# Mutations in an antibody Fv modelled against translation initiation factor IF-1

The site on translation initiation factor IF-1 posed a mixed chemical problem: a polar N-terminal segment, carrying both positive and negative charges, lay beside a patch of aliphatic and aromatic side chains. A binder had to cover nonpolar surface while compensating polar groups for the water they lost. All structures and binding effects described here were computed, and none was measured.

Target sequence: MSKQEMLSFSGIVEDLLPNAMFRVKLENGHIVTAHAAGKLRKNRIRVLQGDKVQVEMTPYDLTKGRITFRG

Starting Fv: VH: QVQLVQSGAEVKKPGSSVKVSCKASGGIYDNDAISWVRQAPGQGLEYLGEVFLNYGLANYNKKFKGRVTITADKSTSTAYMELSSLRSEDTAVYYCARHLRGSRNPKLDKNYWGQGTMVTVSS VL: DVVMTQSPLSLPVTLGQPASISCRSSQSLLLNNGNNGLNWFQQRPGQSPRRLIYKASNRDSGVPDRFSGSGSGTDFTLKISRVEAEDVGVYYCMQSFGEPYTFGQGTKLEIK

Predicted starting complex, target first:
């Protein structure tokens, strides 16, 4: 039941990056570097340029995130 | 000694919008957040959302469902809260609060509040 | 949304006596690191709120040591060991475990 302090933001995948990373532009224009969450990878859900995604981020580093949901 | 200064009281008609400012003194730290909390007369506290000043990233209480917009201008260290389609139930004091997150040291975690801005919605 | 429930809502206290305020959450506020996302605020008459306690038990800077917070999970308590005249006001708990952050209804402390 325990969780780390986490935030979630909507964005659009702008670019595919090396090492299975993604450049995501959030709704306000902020750019983050994100990786796909294990759940997406496990289910072989591909993340493509232009996809609408949810990005989970810690308030302690707002430059990096984790894509937890496509859609 | 006030570290957050809010804009002055406003009187608005139903259906209009209000934009309240909150200027933070002492510069912007990397993960500074300004949250907005309101209090209707004689009532408790209600969270509206927050913005991270350095990034302009905002989170919203879904209760306000597209009526609230929270933004930041980091060149002036100022956060803004705009509430649209005003109703008489939106009459309240609107507070901004600054949360300085202390990385690994909880003693560096600080919380400051603005003086409040009274917004009255009446016809 | 996490519902925060305070009791009592009205707390008349004799000057110099202890006071205790309960806060219960609809779900656990316990984080992986053992901290709880639970905060206590004081609002004196005519003033802005002031944080007293964060992470359930940490006193904010400048808060007198007569204020203490305790509890974990879903049940939390704010204690004032000896109430002073300046303690009159409304006390709120607030969870910061998850968005949207939510407050309890408030407990009005007054000197009888």
């Amino acid at each position: 039941m325990s969780k780390q302090e986490m935030l979630s933001f909507s964005g659009i995948v702008e670019d595919l990056l090396p090492n299975a990373m993604f450049r995501v532009k959030l709704e306000n224009g902020h750019i983050v570097t994100a990786h796909a969450a294990g759940k997406l990878r496990k289910n072989r859900i591909r993340v493509l340029q232009g996809d609408k995604v949810q990005v989970e981020m810690t308030p302690y580093d707002l430059t990096k995130g984790r894509i937890t949901f496509r859609g | 000694q006030v570290q957050l200064v809010q804009s002055g009281a406003e009187v608005k008609k139903p259906g209009s919008s209000v934009k309240v400012s909150c200027k933070a003194s002492g510069g912007i730290y990397d993960n500074d957040a300004i949250s907005w909390v309101r209090q209707a007369p004689g009532q408790g506290l209600e969270y509206l959302g927050e913005v991270f000043l350095n990034y302009g990233l905002a989170n919203y209480n879904k209760k306000f469902k597209g009526r609230v917009t929270i933004t930041a201008d980091k060149s002036t260290s100022t956060a803004y809260m705009e509430l649209s389609s005003l109703r008489s139930e939106d009459t309240a004091v609107y507070y901004c609060a600054r949360h300085l997150r202390g990385s690994r040291n909880p003693k560096l975690d600080k919380n400051y509040w603005g003086q409040g801005t009274m917004v009255t919605v009446s016809s | 949304d996490v519902v925060m429930t305070q009791s009592p809502l009205s707390l008349p206290v004799t000057l110099g006596q202890p006071a205790s305020i309960s806060c219960r959450s609809s779900q656990s506020l316990l984080l992986n690191n053992g901290n709880n996302g639970l905060n206590w605020f004081q609002q004196r008459p005519g003033q802005s709120p002031r944080r007293l306690i964060y992470k359930a038990s940490n006193r904010d800077s400048g808060v007198p040591d007569r204020f203490s917070g305790s509890g974990s999970g879903t049940d939390f308590t704010l204690k004032i060991s000896r109430v002073e005249a300046e303690d009159v006001g409304v006390y709120y708990c607030m969870q910061s475990f998850g968005e949207p952050y939510t407050f309890g209804q408030g407990t009005k402390l007054e000197i009888k």

Numbering is sequential along each chain. Binder residues are marked VH or VL, and unmarked residues belong to the target. In the starting model, VH Phe52, VH Tyr55 and VH Leu57 covered the patch formed by Leu7, Phe9, Leu26, His30, Pro59 and Leu62. VL loops met Ser2 to Gln4, and VH Arg101 formed a salt bridge with Glu5.

(1) Histidine in place of VL Leu31 left predicted binding about the same. Leucine had rested against Gln4; histidine also reached Glu5 and hydrogen-bonded to the backbone of Lys3 and Glu5, while VL Asn32 lost contact with Ser2. The new bonds may only have repaid the cost of burying polar groups. The starting Fv remained the working design.

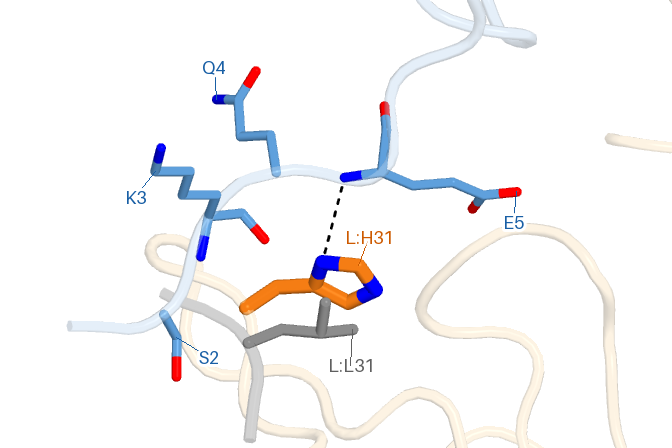
Histidine (orange) in place of VL Leu31 (gray), with target Ser2 to Glu5 in blue. Here and below, any dashes link polar atoms that lie close in one sampled model; the description keeps to bonds found in a majority of the models.

(2) A mutant with serine in place of VH Gly56, lysine in place of VH Leu57 and tyrosine in place of VL Leu30 was predicted to bind more weakly. It could not be placed reliably on the target. VH Leu57 had lain against Phe9, Leu26, His30 and Leu62, probably a poor setting for a charge, although the lysine was not tested alone.

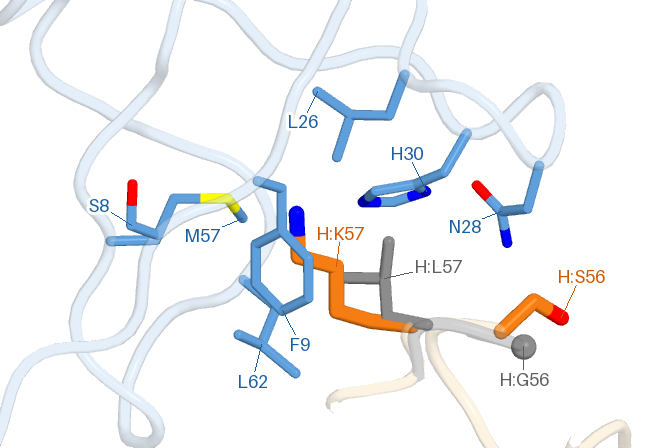
VH Lys57 and VH Ser56, laid onto the earlier design's pose, near Phe9, Leu26, Asn28 and His30.

(3) Serine in place of VH Gly56 and alanine in place of VH Ser103 were together predicted to be harmless, but offered no gain and were dropped. Serine preserved the hydrogen bond to Asn28, which used the binder's backbone, and alanine only grazed Tyr60, like its predecessor. VH Leu57 lost Leu62 and VH Arg101 lost its salt bridge, without evident net cost.

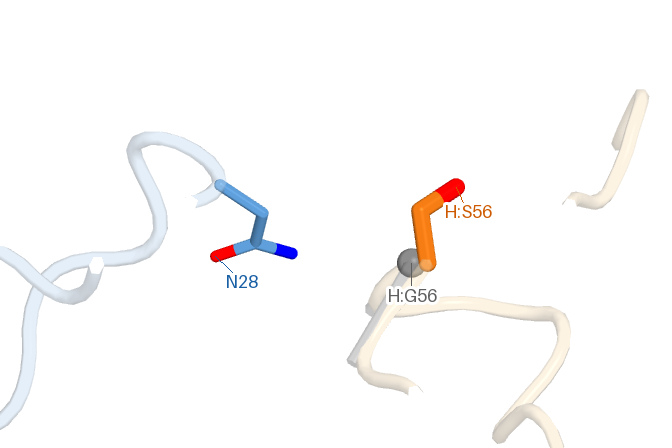
Serine in place of VH Gly56, beside Asn28.

(4) With arginine in place of VL Leu31 and aspartate in place of VL Asn32, predicted binding was stronger. Arginine kept the Gln4 contact and paired with the negative charge of Glu5, replacing VH Arg101 in that role. Aspartate exchanged contacts with Ser2 and Lys3 for a hydrogen bond to Gln4, and VL Phe97 gained a backbone-to-backbone bond with Glu5. This polar network plausibly explained the gain, and both mutations entered the working design.

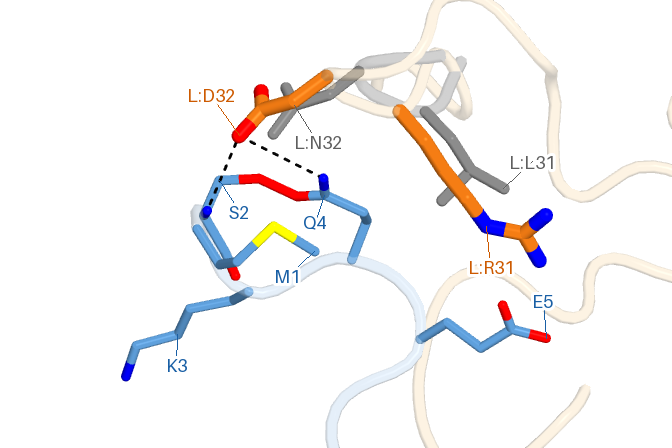
VL Arg31 and VL Asp32, with target Met1 to Glu5.

(5) Leucine in place of VH Phe52, combined with asparagine in place of VH Gly56, was predicted to be harmful. No dependable pose emerged. The phenylalanine ring had spanned Leu7, Pro59 and Leu62, which a smaller side chain might cover less well, but asparagine could also have disturbed the loop near Asn28.

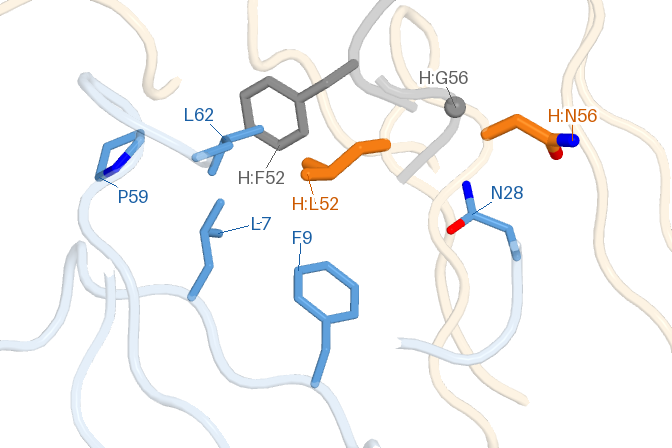
VH Leu52 and VH Asn56, with Leu7, Asn28, Pro59 and Leu62.

(6) Leucine in place of VH Phe52 and tyrosine in place of VL Arg31 weakened predicted binding. The mutant's placement was uncertain. It lacked both the ring over the nonpolar patch and the VL charge facing Glu5, and either loss could have mattered.

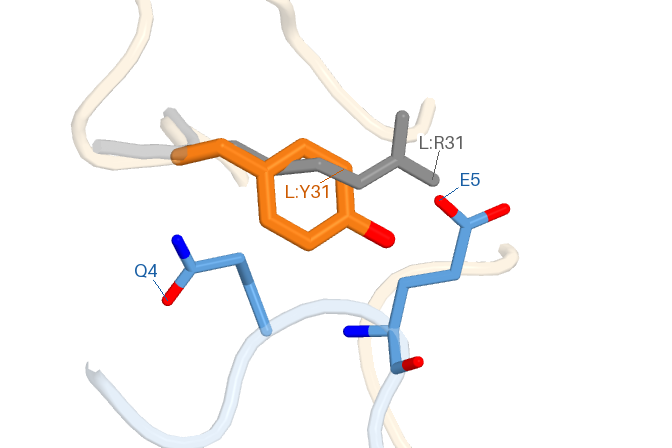
VL Tyr31, laid onto the earlier design's pose, beside Gln4 and Glu5.

(7) The mutant carrying threonine in place of VH Leu57 and tyrosine in place of VL Arg31 was predicted to bind much more weakly. Its contacts could not be assigned with confidence. Threonine, shorter and more polar than leucine, may have left Phe9, Leu26 and His30 poorly covered, compounding the removal of the arginine.

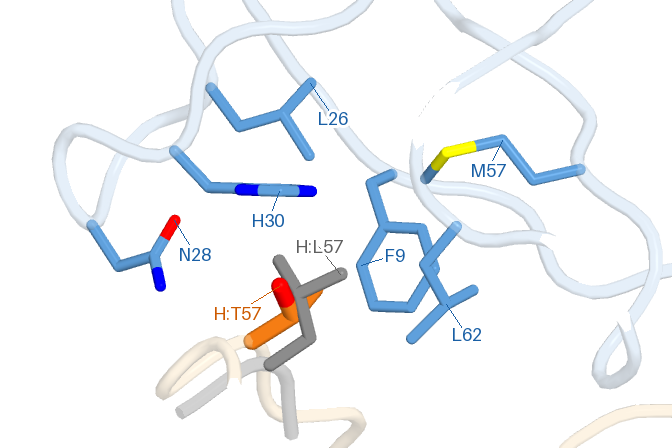
VH Thr57, with Phe9, Leu26, His30 and Leu62.

(8) Tryptophan in place of VH Leu57 and lysine in place of VL Arg31 made predicted binding far weaker. The model settled on no trustworthy arrangement. Tryptophan may have been too bulky for the space beside Phe9 and Leu26, while lysine kept the positive charge but lacked arginine's broad hydrogen-bonding group.

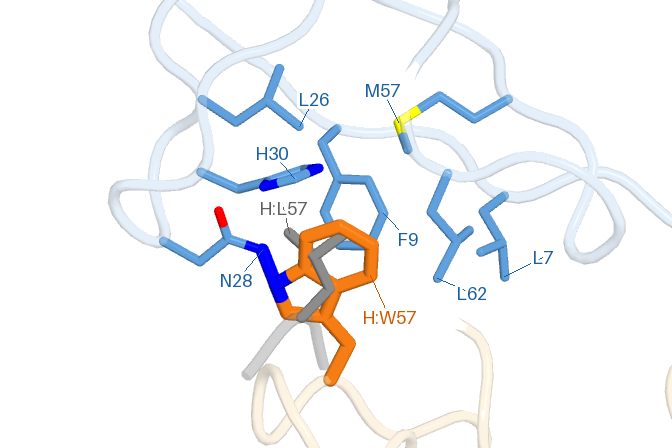
VH Trp57, with Leu7, Phe9, Leu26 and His30.

(9) With phenylalanine in place of VL Arg31 and asparagine in place of VL Asp32, predicted binding was essentially unchanged. The ring lay along Ser2 to Glu5, and asparagine bonded to the backbone of Met1 and Ser2. VL Phe97 lost its Gln4 and Glu5 contacts, but VL Asn33 engaged Lys3 and VH Arg101 recovered the Glu5 salt bridge. These exchanges apparently balanced, and the working design stayed as it was.

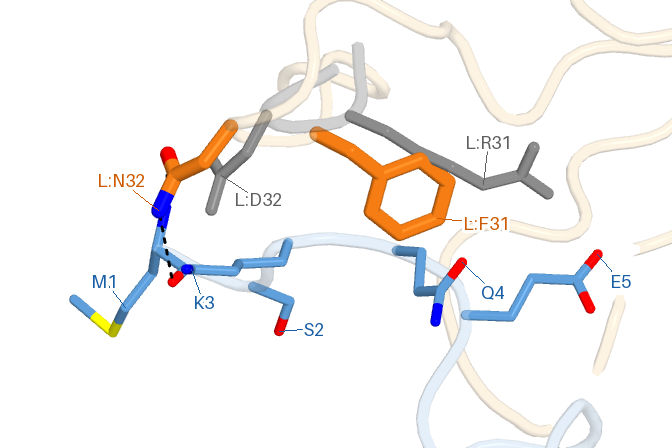
VL Phe31 and VL Asn32, with target Met1 to Glu5.

(10) Aspartate in place of VH Pro106 was predicted to be helpful and was carried forward. Neither residue touched the target consistently. Elsewhere, VH Leu57 regained Leu62 and VL Gln27 bonded to the Ser2 backbone. The effect was presumably indirect, perhaps because releasing proline's backbone constraint let the third VH binding loop settle differently.

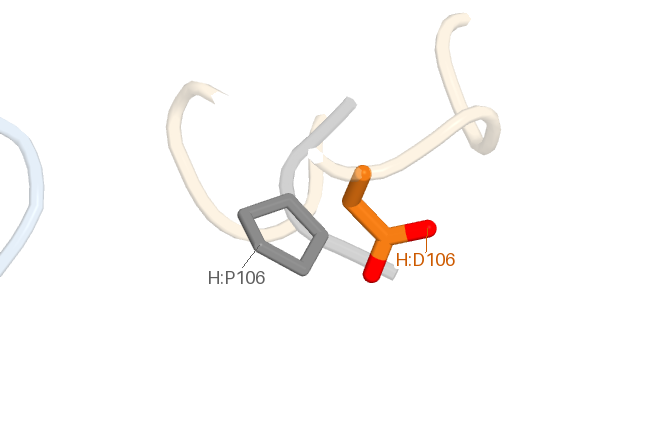
Aspartate in place of VH Pro106, with no target residue near enough to draw.

(11) Tyrosine in place of VH Leu57, threonine in place of VL Asp32 and histidine in place of VL Phe97 gave much weaker predicted binding. No reliable complex was obtained. The mutations altered both the leucine on the nonpolar patch and the residues holding Gln4 and Glu5, so the loss could not be traced to one region.

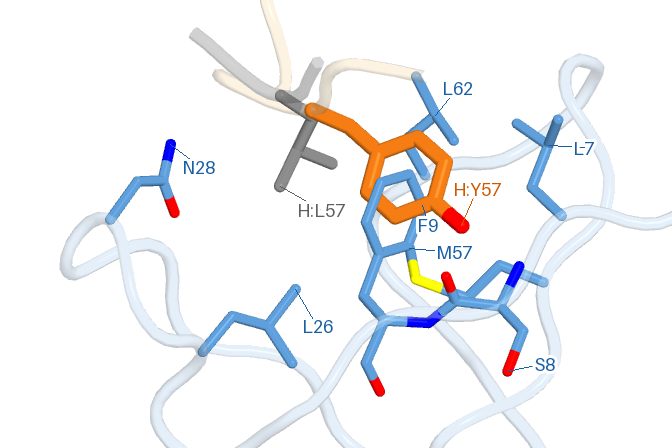
VH Tyr57, laid onto the earlier design's pose, near Phe9, Leu26 and Leu62.

(12) Aspartate in place of VH Asn31, glutamine in place of VH Leu57 and tyrosine in place of VL Asp32 were jointly predicted to be very harmful. The pose was unresolved. Aspartate may have been unable to reproduce asparagine's bond to the Tyr60 backbone, glutamine probably suited the nonpolar patch poorly, and tyrosine could have disrupted hydrogen bonding to Gln4.

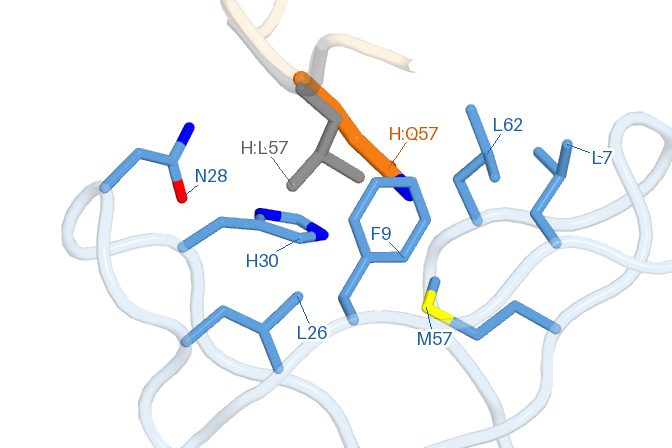
VH Gln57, laid onto the earlier design's pose, near Phe9, Leu26 and His30.

(13) A mutant with phenylalanine in place of VL Leu38, asparagine in place of VL Glu99 and valine in place of VL Pro100 was predicted to bind more tightly. Glutamate had only brushed Ser2 and Leu7, whereas asparagine bonded to the Met6 backbone and lay against Met6 and Leu7. VH Asn59 also reached Leu7, though VH Leu57 lost Leu62. A neutral hydrogen-bond donor plausibly suited this stretch better, but the other two mutations, despite making no stable contact, may have contributed. All three were kept.

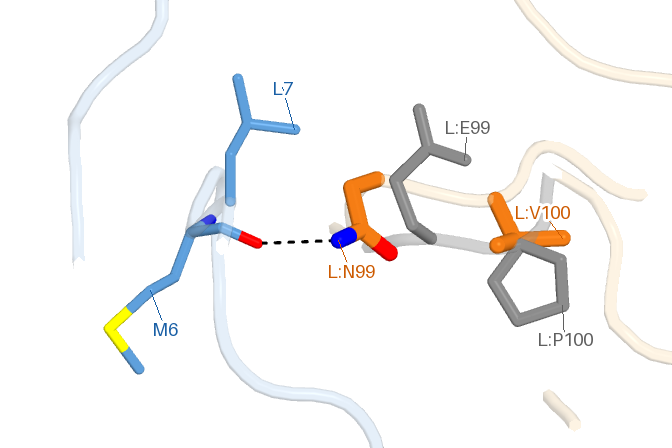
VL Asn99 and VL Val100, with Met6 and Leu7.

(14) With phenylalanine in place of VH Arg101 and tyrosine in place of VL Arg31, predicted binding was far weaker. Phenylalanine kept the Pro59 contact but lost Tyr60. Tyrosine lay along Lys3 to Glu5 without a salt bridge, and VL Gln27 released Met1 and Ser2. Both arginines that had paired with Glu5 were now absent, which probably left its charge poorly compensated.

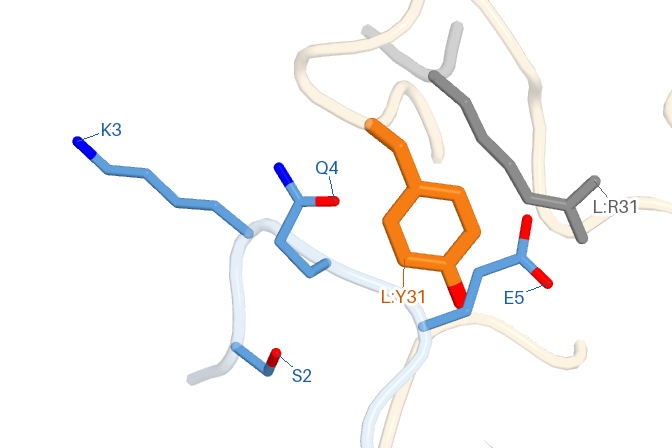
Tyrosine in place of VL Arg31, with target Ser2 to Glu5.

(15) Methionine in place of VH Glu50 and asparagine in place of VL Gly98 strengthened predicted binding and joined the working design. Both positions made only marginal contact before and after, the former near Leu7 and the latter near Gln4. VL Arg31 gained Ser2, while VH Arg101 lost Tyr60 and VL Gln27 lost its Met1 contact and Ser2 bond. These shifts did not explain the improvement.

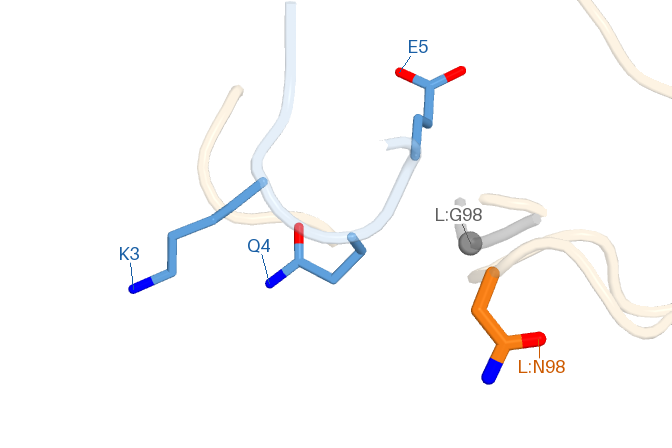
VL Asn98, with Lys3, Gln4 and Glu5.

(16) Tyrosine in place of VL Arg31, glutamate in place of VL Asp32 and isoleucine in place of VL Asn99 produced a mutant predicted to bind far more weakly. All three still touched the target, but these positions lost the Glu5 salt bridge and their hydrogen bonds along Lys3 to Met6. A new bond from VL Tyr101 to Glu5 apparently could not compensate.

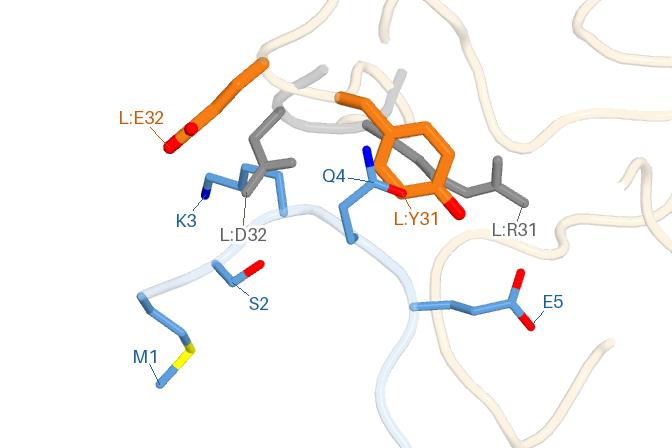
VL Tyr31 and VL Glu32, with target Met1 to Glu5.

(17) Phenylalanine in place of VH Tyr29, with tyrosine in place of both VH Arg104 and VL Arg31, was predicted to be very harmful. VH position 29 made no stable contact in either form, and VH Tyr104 kept Tyr60 while exchanging Met1 for Gln4. VL Tyr31 touched Lys3 and Gln4 but not Glu5; VL Asp32 lost its backbone bond to Gln4, and VL Phe97 its contact there. A loosened hold on the N-terminal segment was a plausible cause.

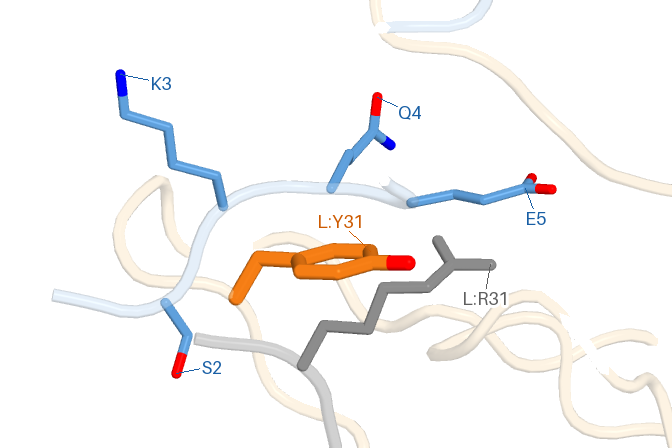
VL Tyr31, with Ser2, Lys3, Gln4 and Glu5.

The best design overall was mutant 15, which carried VH Met50 and VH Asp106 together with VL Arg31, VL Asp32, VL Phe38, VL Asn98, VL Asn99 and VL Val100. It was predicted to bind far more tightly than the starting Fv, although confidence in its modelled interface was moderate.

Final Fv: VH: QVQLVQSGAEVKKPGSSVKVSCKASGGIYDNDAISWVRQAPGQGLEYLGMVFLNYGLANYNKKFKGRVTITADKSTSTAYMELSSLRSEDTAVYYCARHLRGSRNDKLDKNYWGQGTMVTVSS VL: DVVMTQSPLSLPVTLGQPASISCRSSQSLLRDNGNNGFNWFQQRPGQSPRRLIYKASNRDSGVPDRFSGSGSGTDFTLKISRVEAEDVGVYYCMQSFNNVYTFGQGTKLEIK

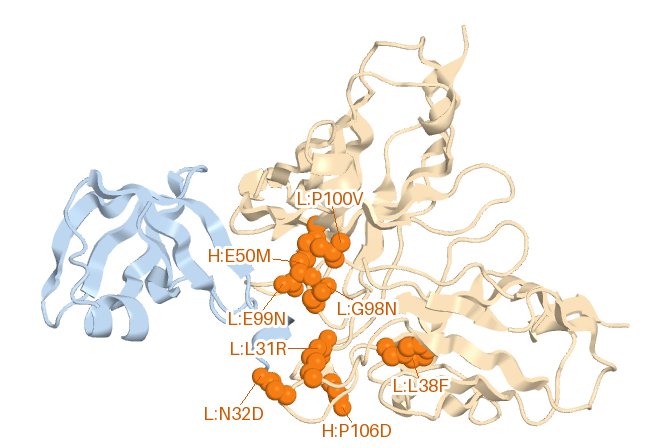
The final complex, with the target pale blue, the binder pale orange and side chains that differ from the start as orange spheres.

On the nonpolar patch, the predictions favored an aromatic ring at VH position 52 over Leu7, Pro59 and Leu62, and a medium-sized aliphatic side chain at VH position 57 against Phe9, Leu26 and His30. Between them, the backbone of VH Tyr55 and VH Gly56 held Asn28. Every mutant with a charged, polar or larger aromatic replacement for VH Leu57 had weaker predicted binding, as did those with leucine at VH position 52, although all carried other mutations.

Along the N-terminal segment, the predictions favored polar partners: VL Arg31 for the charge of Glu5, VL Asp32 for Lys3 and Gln4, and VL Asn99 for the backbone of Glu5 and Met6. Phenylalanine at VL position 31 was tolerated alongside VL Asn32, with VH Arg101 pairing with Glu5, whereas every combination containing VL Tyr31 was disfavored. Away from the contacts, aspartate was preferred to proline at VH position 106. Overall, the predictions favored preserving the VH nonpolar contacts and avoiding combinations that removed salt bridges and hydrogen bonds from the N-terminal segment without adequate replacements.